Q: The target is a flagellar basal body-associated FliL family protein from Pseudomonadaceae.

Target sequence: MAISAGLPAQAATDTPGTSPYVDLKPAFIGTIGPGPRLQYLKVDVALRASDNAAVSRIEYHNPLIRNTLVTLFARQTPDALAGLEGKEQLRSEALQAVQQVLEEEEGQPLVTDLLFNNLITQ

Starting binder sequence: NEYKEMEKVVKLYDKGKISDNEFVKKMLELKRKASTKSVRRLHDVFINAIRAGDYELLEYAKEYLKRRQ

This is the structural model for those sequences.
Amino acid sequence: MAISAGLPAQAATDTPGTSPYVDLKPAFIGTIGPGPRLQYLKVDVALRASDNAAVSRIEYHNPLIRNTLVTLFARQTPDALAGLEGKEQLRSEALQAVQQVLEEEEGQPLVTDLLFNNLITQ
Amino acid sequence: NEYKEMEKVVKLYDKGKISDNEFVKKMLELKRKASTKSVRRLHDVFINAIRAGDYELLEYAKEYLKRRQ
């Protein structure tokens, strides 16, 4: 490879072994009902991008993604989130909602998974 | 064009020229005329941010609006 002019620059390295994740910051914080006592919900969300190129497109649409998730989390009830199955259902619904927004904005889902790095109810 | 109209409403709000209720009303009026789902979603982000007092979302929406222009 005598290409000093064109960086063959297939030598530029993506760092292998890191997942292309987008952390949605800040955490989602709100209250959930129903009832006379408000409970707080704090959720840390990360999105697994389909590839490195998708990361910038996901970040571009952050406000739409965030609004979608805020709306979904606000509809939760303490009973719905009490067990592991309820939390998994919420995670699955969140993933589908984000994929739908990105499908409509970008023509493809761009996200393959959604993770709750932290989910706290009080 | 539609993004410029949204930006005019945002600037009035930032200058303290219109209230939260006036902001939402103006955004709803613009939303009714929206040409695409993308434009409608951005109106909804602004409306929801103001109604919830979510000023972080509001700032993200403002930055997004600048990028869409």
């Amino acid at each position: 490879m005598a290409i000093s002019a064109g960086l063959p620059a297939q030598a530029a390295t993506d760092t292998p072994g890191t997942s292309p994740y987008v952390d949605l910051k800040p955490a989602f914080i709100g209250t959930i009902g129903p009832g006379p006592r408000l409970q707080y919900l704090k959720v840390d969300v990360a999105l697994r991008a389909s590839d490195n190129a998708a990361v910038s497109r996901i970040e571009y649409h952050n406000p739409l993604i965030r609004n979608t998730l805020v709306t979904l989390f606000a509809r939760q009830t303490p009973d719905a989130l009490a067990g592991l199955e309820g939390k998994e259902q919420l995670r699955s619904e969140a993933l589908q909602a984000v994929q739908q927004v990105l499908e409509e904005e970008e023509g493809q889902p761009l996200v393959t998974d959604l993770l709750f790095n932290n989910l706290i109810t009080q | 064009n539609e993004y410029k109209e949204m930006e005019k409403v945002v600037k009035l709000y930032d200058k303290g020229k219109i209230s939260d209720n006036e902001f939402v009303k103006k955004m709803l009026e613009l939303k009714r005329k929206a040409s695409t789902k993308s434009v409608r979603r951005l109106h909804d982000v602004f409306i929801n941010a103001i109604r919830a007092g979510d000023y972080e979302l509001l700032e993200y929406a403002k930055e997004y609006l600048k990028r869409r222009q």

A: All structures and binding outcomes here are computed, and none has been checked by experiment.

Q: Suppose I say the binder swaps E56P/L58Y would impair recognition of the target. True?

A: Not true; predicted recognition stays steady. Both sit on the binder's helix 4. E56 only grazes target P26, and neither the new proline nor either residue at 58 holds a lasting contact. The starting design remains the running best.

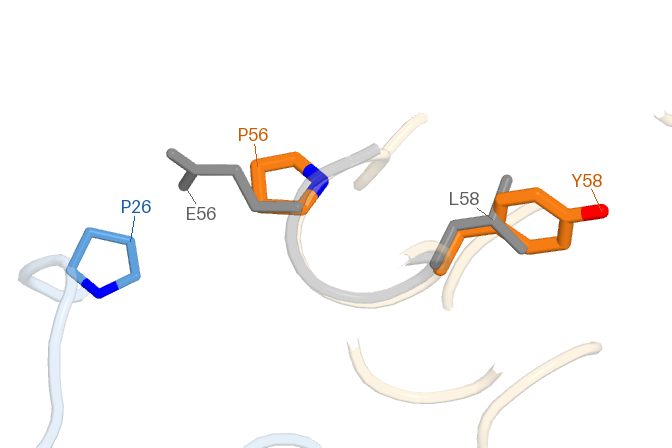
E56P/L58Y near target P26, with old side chains gray, new ones orange and target residues blue. The close-ups each come from a single predicted structure, whose polar contacts are dashed; the text counts only contacts that most of the models share.

Q: Relative to the running best, is L57M/R67I predicted to bind more tightly or more loosely?

A: More loosely, so it is set aside. On helix 4, binder L57 rests against target P63, whereas methionine lies against R66. Isoleucine at 67 still leans on target Y60 but lacks the arginine's hydrogen bond to that residue's backbone. Either change could be responsible.

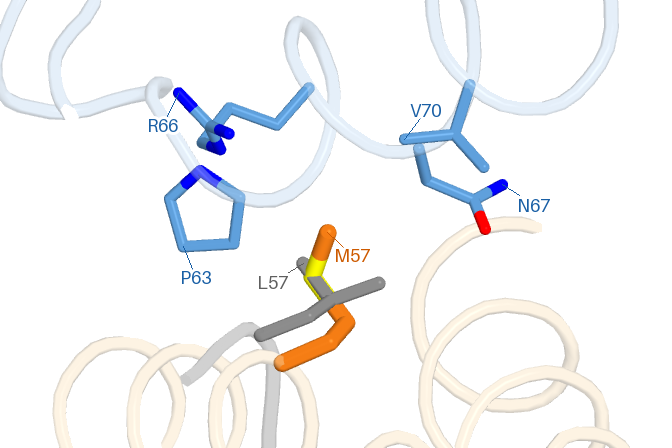
L57M with target P63, R66, N67 and V70.

Q: Would L57K/Y60H/R67I bind better or worse than the running best?

A: Worse in the model, and the binder shifts. Lysine at 57 gives up target P63. The binder's own Y60, on helix 4, hydrogen-bonds to the target's K25 backbone and touches P26, P63 and R66; histidine meets just N62 and P63. I67 stays against target Y60, bonding through its own backbone. Binder K37 reaches target E104, but R41 loses L64 and its salt bridge to E105. None of these swaps is kept.

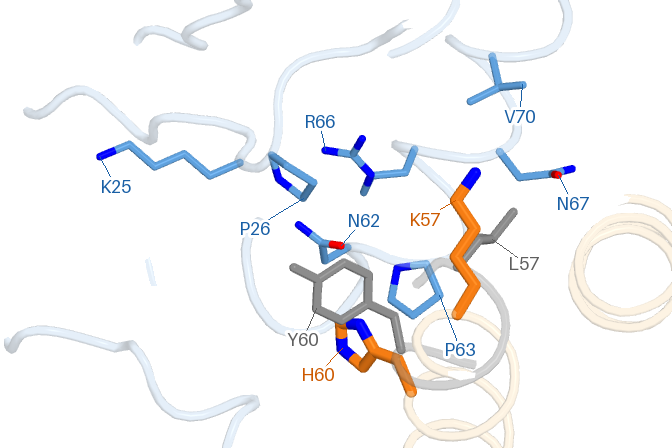
Y60H and L57K with target K25, P26, N62, P63 and R66.

Q: Is binding impaired by D54N?

A: No, it is predicted to be preserved. This binder loop position has no stable target contact with or without its charge. The running best is unchanged.

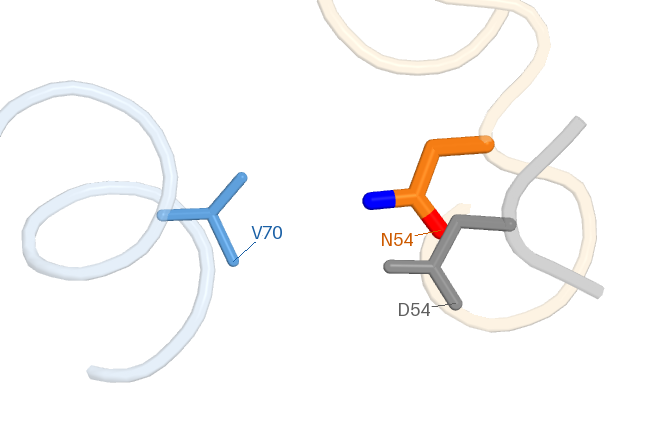
D54N with target V70.

Q: Is N48Q/R67M a gain-of-affinity change?

A: No, it reduces predicted affinity and is dropped. On helix 3, the longer Q48 keeps the hydrogen bond to target N67 and adds packing against N67 and V70. But M67, while still touching target Y60, cannot make arginine's bond to its backbone, and binder R41 comes away from target L64. Losing R67 is common to all the setbacks so far, which makes it a suspect.

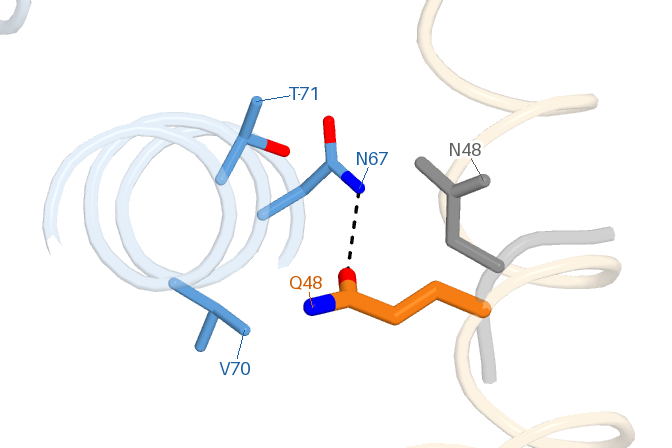
N48Q with target N67, V70 and T71.

Q: Should I expect A52G/E56P to leave binding intact, or change it?

A: Expect a change for the better, making this the running best. Binder P56 now settles against target P26, which glutamate only brushed. Position 52, on helix 3, stays clear of the target. E56P brought neither that contact nor a gain alongside L58Y, so the glycine may help position the proline, though neither swap is tested alone.

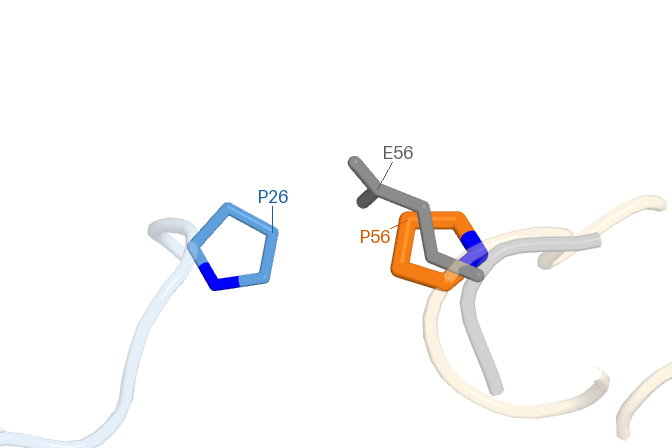
E56P with target P26.

Q: R41T would impair recognition of the target. Is that true?

A: True, predicted recognition is severely impaired, and no reliable bound arrangement emerges. From helix 3, binder R41 lays its long side chain against target L64 and forms salt bridges with E104 and E105. Threonine has neither the reach nor the charge, which probably explains the collapse. The arginine stays.

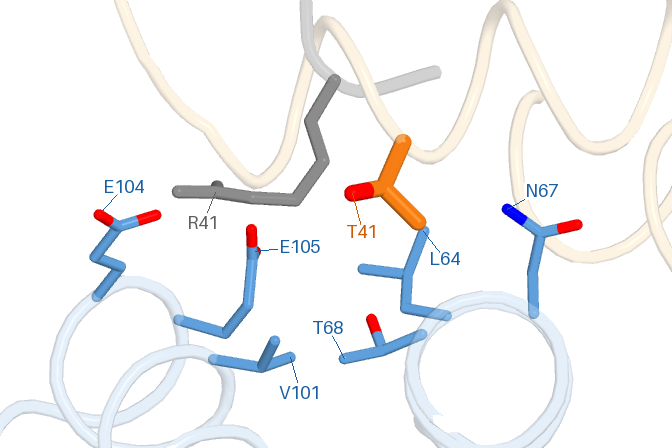
R41T with target L64, V101, E104 and E105.

Q: Is L42F/Y64K a tighter or a looser binder than the running best?

A: Far looser by prediction, with no trustworthy placement on the target, so it is discarded. Binder L42, on helix 3, only skims target L64. Binder Y64, on helix 4, nestles among target Y60, H61, P63 and L64 and hydrogen-bonds to H61. Trading that broad ring for a flexible, charged lysine is the likelier cause, though phenylalanine could also crowd the site.

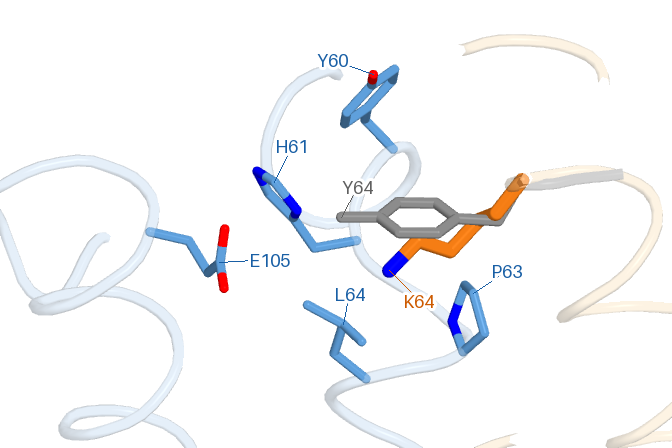
Y64K, laid onto the earlier design's pose, with target Y60, H61, P63, L64 and E105.

Q: Would Y60F/A61K do better or worse than the running best?

A: Much worse, the prediction says, and it is not kept. Binder F60 lacks the hydroxyl that can bond to the target's K25 backbone, loses the packing on K25 and R66, and hardly reaches P63. Next door on helix 4, alanine and lysine both merely brush P63. Binder L57 moves from target P63 and N67 to P26, and D54 gains a salt bridge with R66. The damage cannot be assigned to either swap alone.

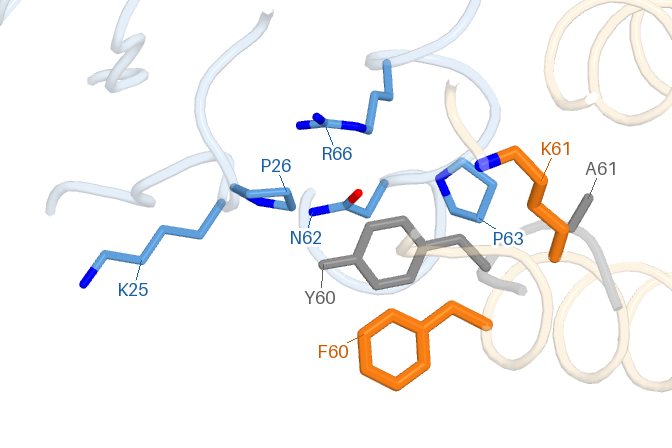
Y60F/A61K with target K25, P26, N62, P63 and R66.

Q: Does N48S/Y64V impair binding?

A: Yes, predicted binding is badly impaired, so both swaps are dropped. Binder S48 still hydrogen-bonds to target N67, but the small V64 abandons the tyrosine's site and only grazes E105. The binder slides, bringing its Y60 against target Y60 and H61, perhaps filling the vacancy. Meanwhile binder S38, R41 and V45 lose their contacts with target E105, L64 and P63, respectively.

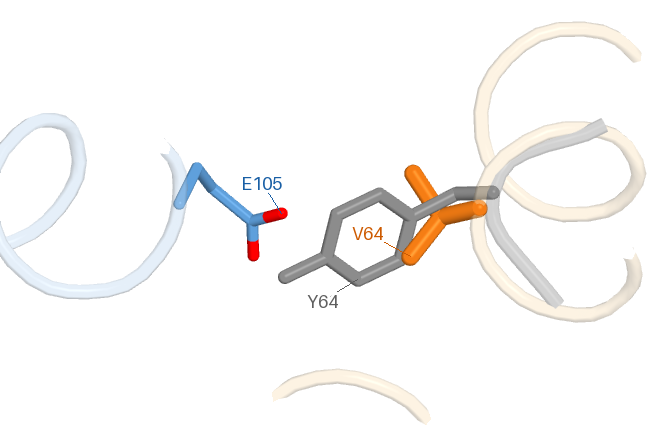
Y64V, with the old binder laid onto the new pose, beside target E105.

Q: Is Y60S a gain-of-affinity swap?

A: Yes, predicted affinity improves, and this becomes the running best. Binder S60 gives up the tyrosine's hydrogen bond and packing around target K25, P63 and R66, leaving a faint touch on P63. Binder K37 gains a salt bridge to target E104, but R41 loses L64 and its bridge to E105, and L57 leaves R66. The contacts do not explain the gain, though they show that this tyrosine is dispensable.

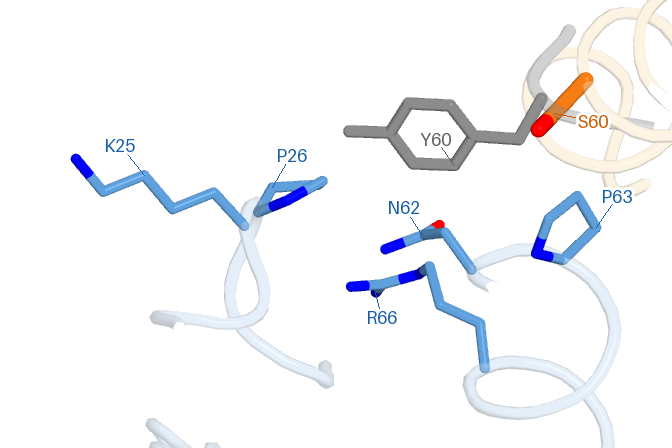
Y60S with target K25, P26, N62, P63 and R66.

Q: On this new background, should I expect D54N to change binding or leave it intact?

A: Expect it to stay intact. The loop residue again makes no lasting contact. Binder R41 regains target L64, but with no clear benefit, so the running best keeps D54.

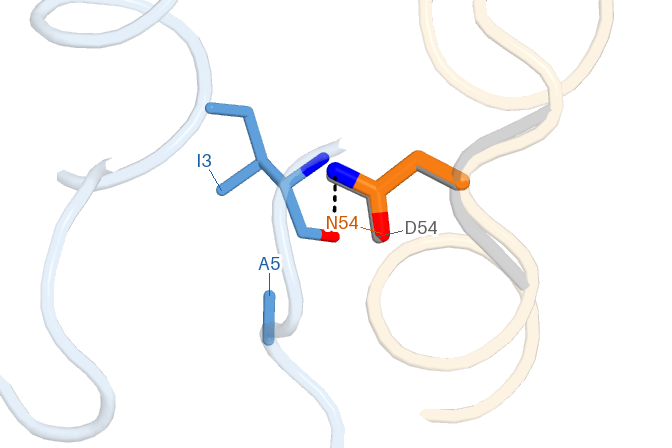
D54N, with the old binder laid onto the new pose, and target I3 and A5.

Q: H43A/A49S/E63G would impair recognition. True?

A: Not true; recognition is predicted to improve, and the running best takes all three swaps. Binder positions 43 and 49 on helix 3 and 63 on helix 4 have no steady target contact before or after. Yet R41 recovers both its packing on target L64 and its salt bridge to E105. The effect is presumably indirect, perhaps through how the helices sit, and no single swap can be credited.

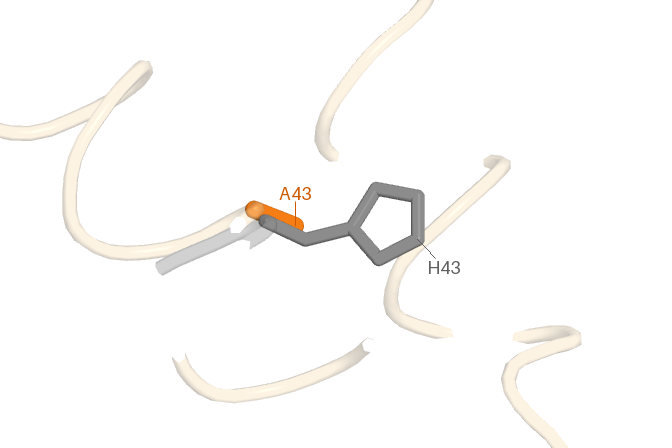
H43A, with no target residue close enough to be drawn.

Q: Compared with the running best, is S38E/Y64M/R67M tighter or looser?

A: Much looser in the model, which cannot place it with confidence, so it is rejected. Binder S38, on helix 3, hydrogen-bonds to target E105, and glutamate there would put like charges together. The methionines remove Y64's ring and bond to target H61, along with R67's side-chain bond to the target's Y60 backbone. Any of these could contribute.

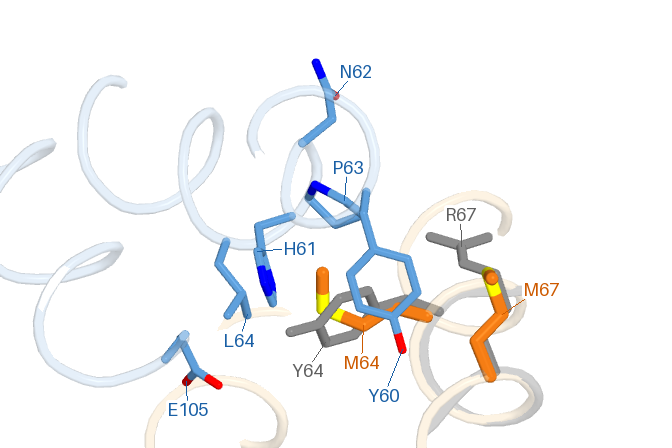
Y64M and R67M, laid onto the earlier design's pose, with target Y60, H61, P63, L64 and E105.

Q: Would V45H bind better or worse than the running best?

A: Worse, by prediction, so valine stays. On helix 3, binder V45 fits against target L64 and N67, while histidine contacts P63 and N67. Binder L57 moves from target P63 to V70, and Y64 loses target Y60. New hydrogen bonds, from binder N48 to target T71 and binder R67 to the target's E59 backbone, do not compensate. A larger, polar ring seems to upset the neighbouring nonpolar packing.

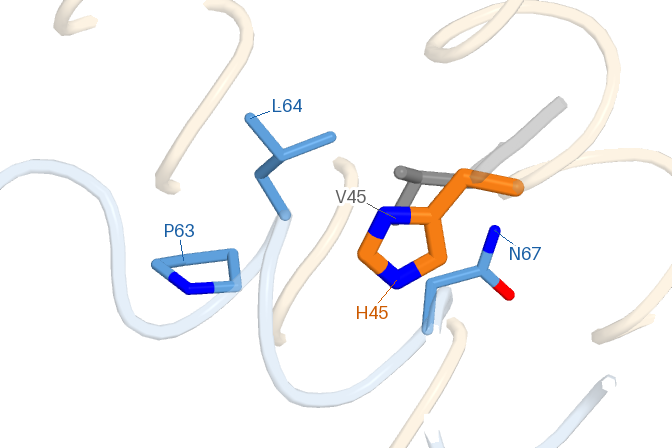
V45H with target P63, L64 and N67.

Q: Is binding impaired by R68I?

A: No, it is preserved in the prediction. At the end of helix 4, binder R68 lies against target Y60 and forms a salt bridge with E105, while isoleucine scarcely reaches either. These contacts appear expendable, perhaps because R41 also pairs with E105. With nothing gained, the running best keeps R68.

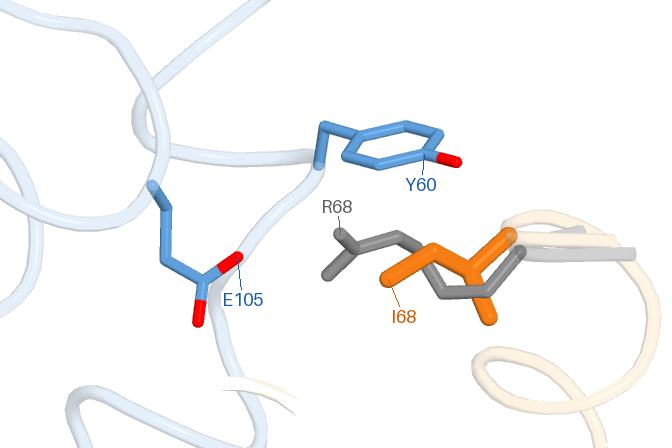
R68I, with the old binder laid onto the new pose, and target Y60 and E105.

Q: Does L42V/L57M/A61R bring a gain in affinity?

A: No, predicted affinity falls steeply, with no dependable bound structure, and the swaps are discarded. Binder L57 had rested on target P63, while L42 and A61 only brushed L64 and P63. As with the earlier lysine, a long, charged residue at 61 may fit poorly beside P63, but L57M has also appeared in a weaker variant, so the cause is unresolved.

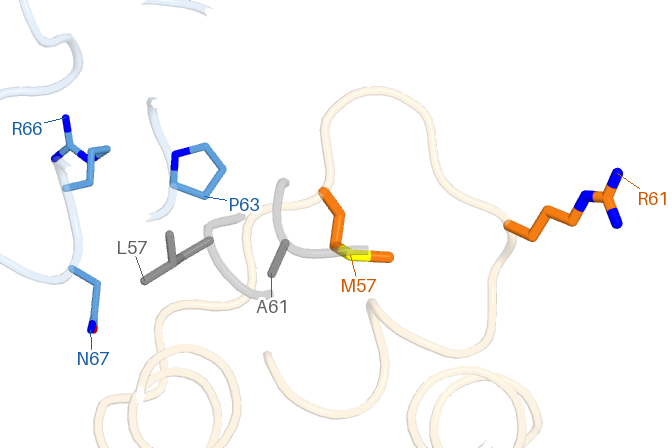
L57M and A61R, laid onto the earlier design's pose, with target P63, R66 and N67.

Q: Should I expect S38D/S60M/R68L to leave binding intact, or change it?

A: Expect a large change for the worse, so the running best stands. The binder docks differently, and none of the new residues holds a contact. Gone are S38's hydrogen bond to target E105, S60's light touch on P63, and R68's contacts with target Y60 and E105. Since R68I was tolerated, suspicion falls more on aspartate repelling E105, or on the added bulk at 60.

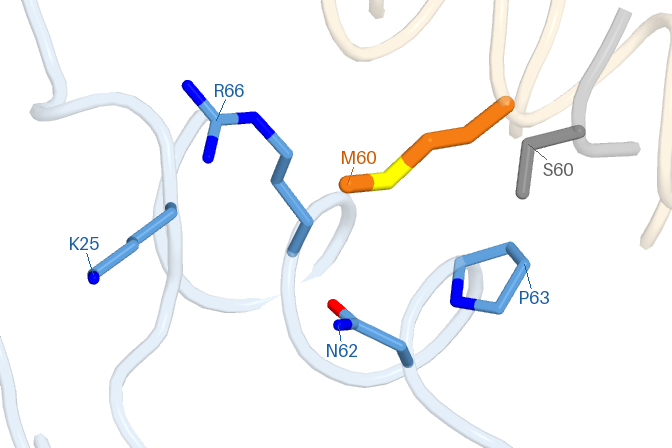
S60M with target K25, N62, P63 and R66.

Q: R41V/L42R/Y64R would impair recognition of the target. True or not?

A: True, predicted recognition is drastically impaired, and no credible complex forms. Valine cannot replace binder R41's salt bridges to target E104 and E105, and is probably too short for its packing on L64, V101 and E104. Arginines displace binder L42, which skimmed target L64, and Y64, whose ring spanned target Y60, H61, P63 and L64. Given R41T, losing R41 might be enough by itself. These swaps are dropped.

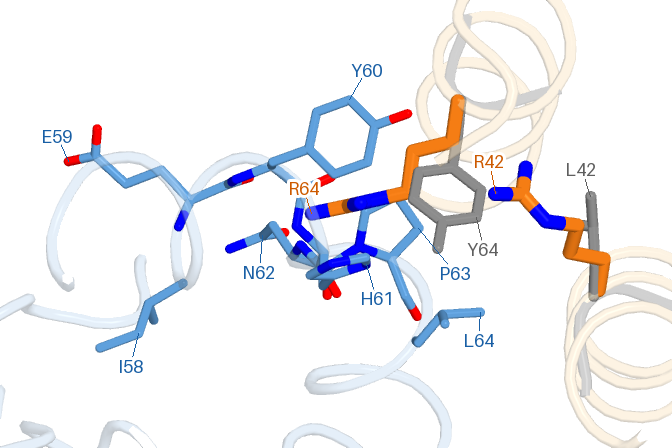
Y64R and L42R, laid onto the earlier design's pose, with target Y60, H61, P63 and L64.

Q: Which design is best overall?

A: The one carrying H43A/A49S/A52G/E56P/Y60S/E63G. It is predicted to bind far better than the start, with a confidently modelled interface.

Final binder sequence: NEYKEMEKVVKLYDKGKISDNEFVKKMLELKRKASTKSVRRLADVFINSIRGGDYPLLESAKGYLKRRQ

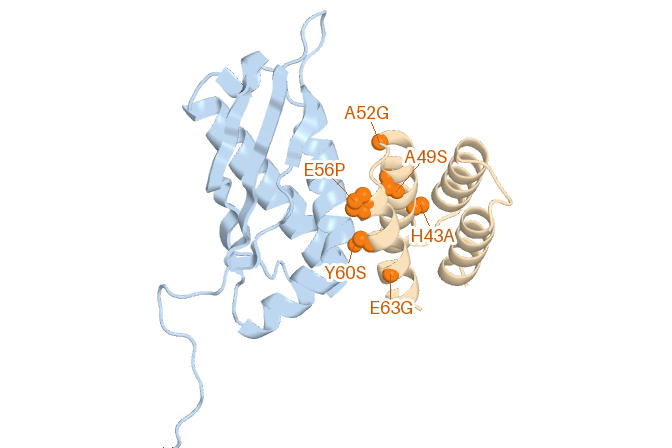
The final complex, with the target pale blue, the binder pale orange and side chains that differ from the start as orange spheres.

Q: What does this target want from a binder?

A: The predictions favor positive charge and hydrogen-bond donors facing target E104 and E105. Binder R41 is the clearest requirement, supported by K37 and a small, neutral S38. Against target P63, L64 and N67, they favor compact nonpolar side chains at binder V45 and L57, with N48 bonding to N67. Around target Y60 and H61, they favor binder Y64's aromatic ring and hydrogen bond, plus R67's bond to the target backbone, although those two are only ever replaced alongside other swaps.

Binder positions 54 and 68 tolerate the swaps tried. The predicted gains come mostly with smaller side chains at the edge of the interface or away from it, including serine at 60. The predictions argue against shortening R41, putting histidine at 45 or replacing Y64 or R67, and more tentatively against an acid at 38 or a long, basic residue at 61.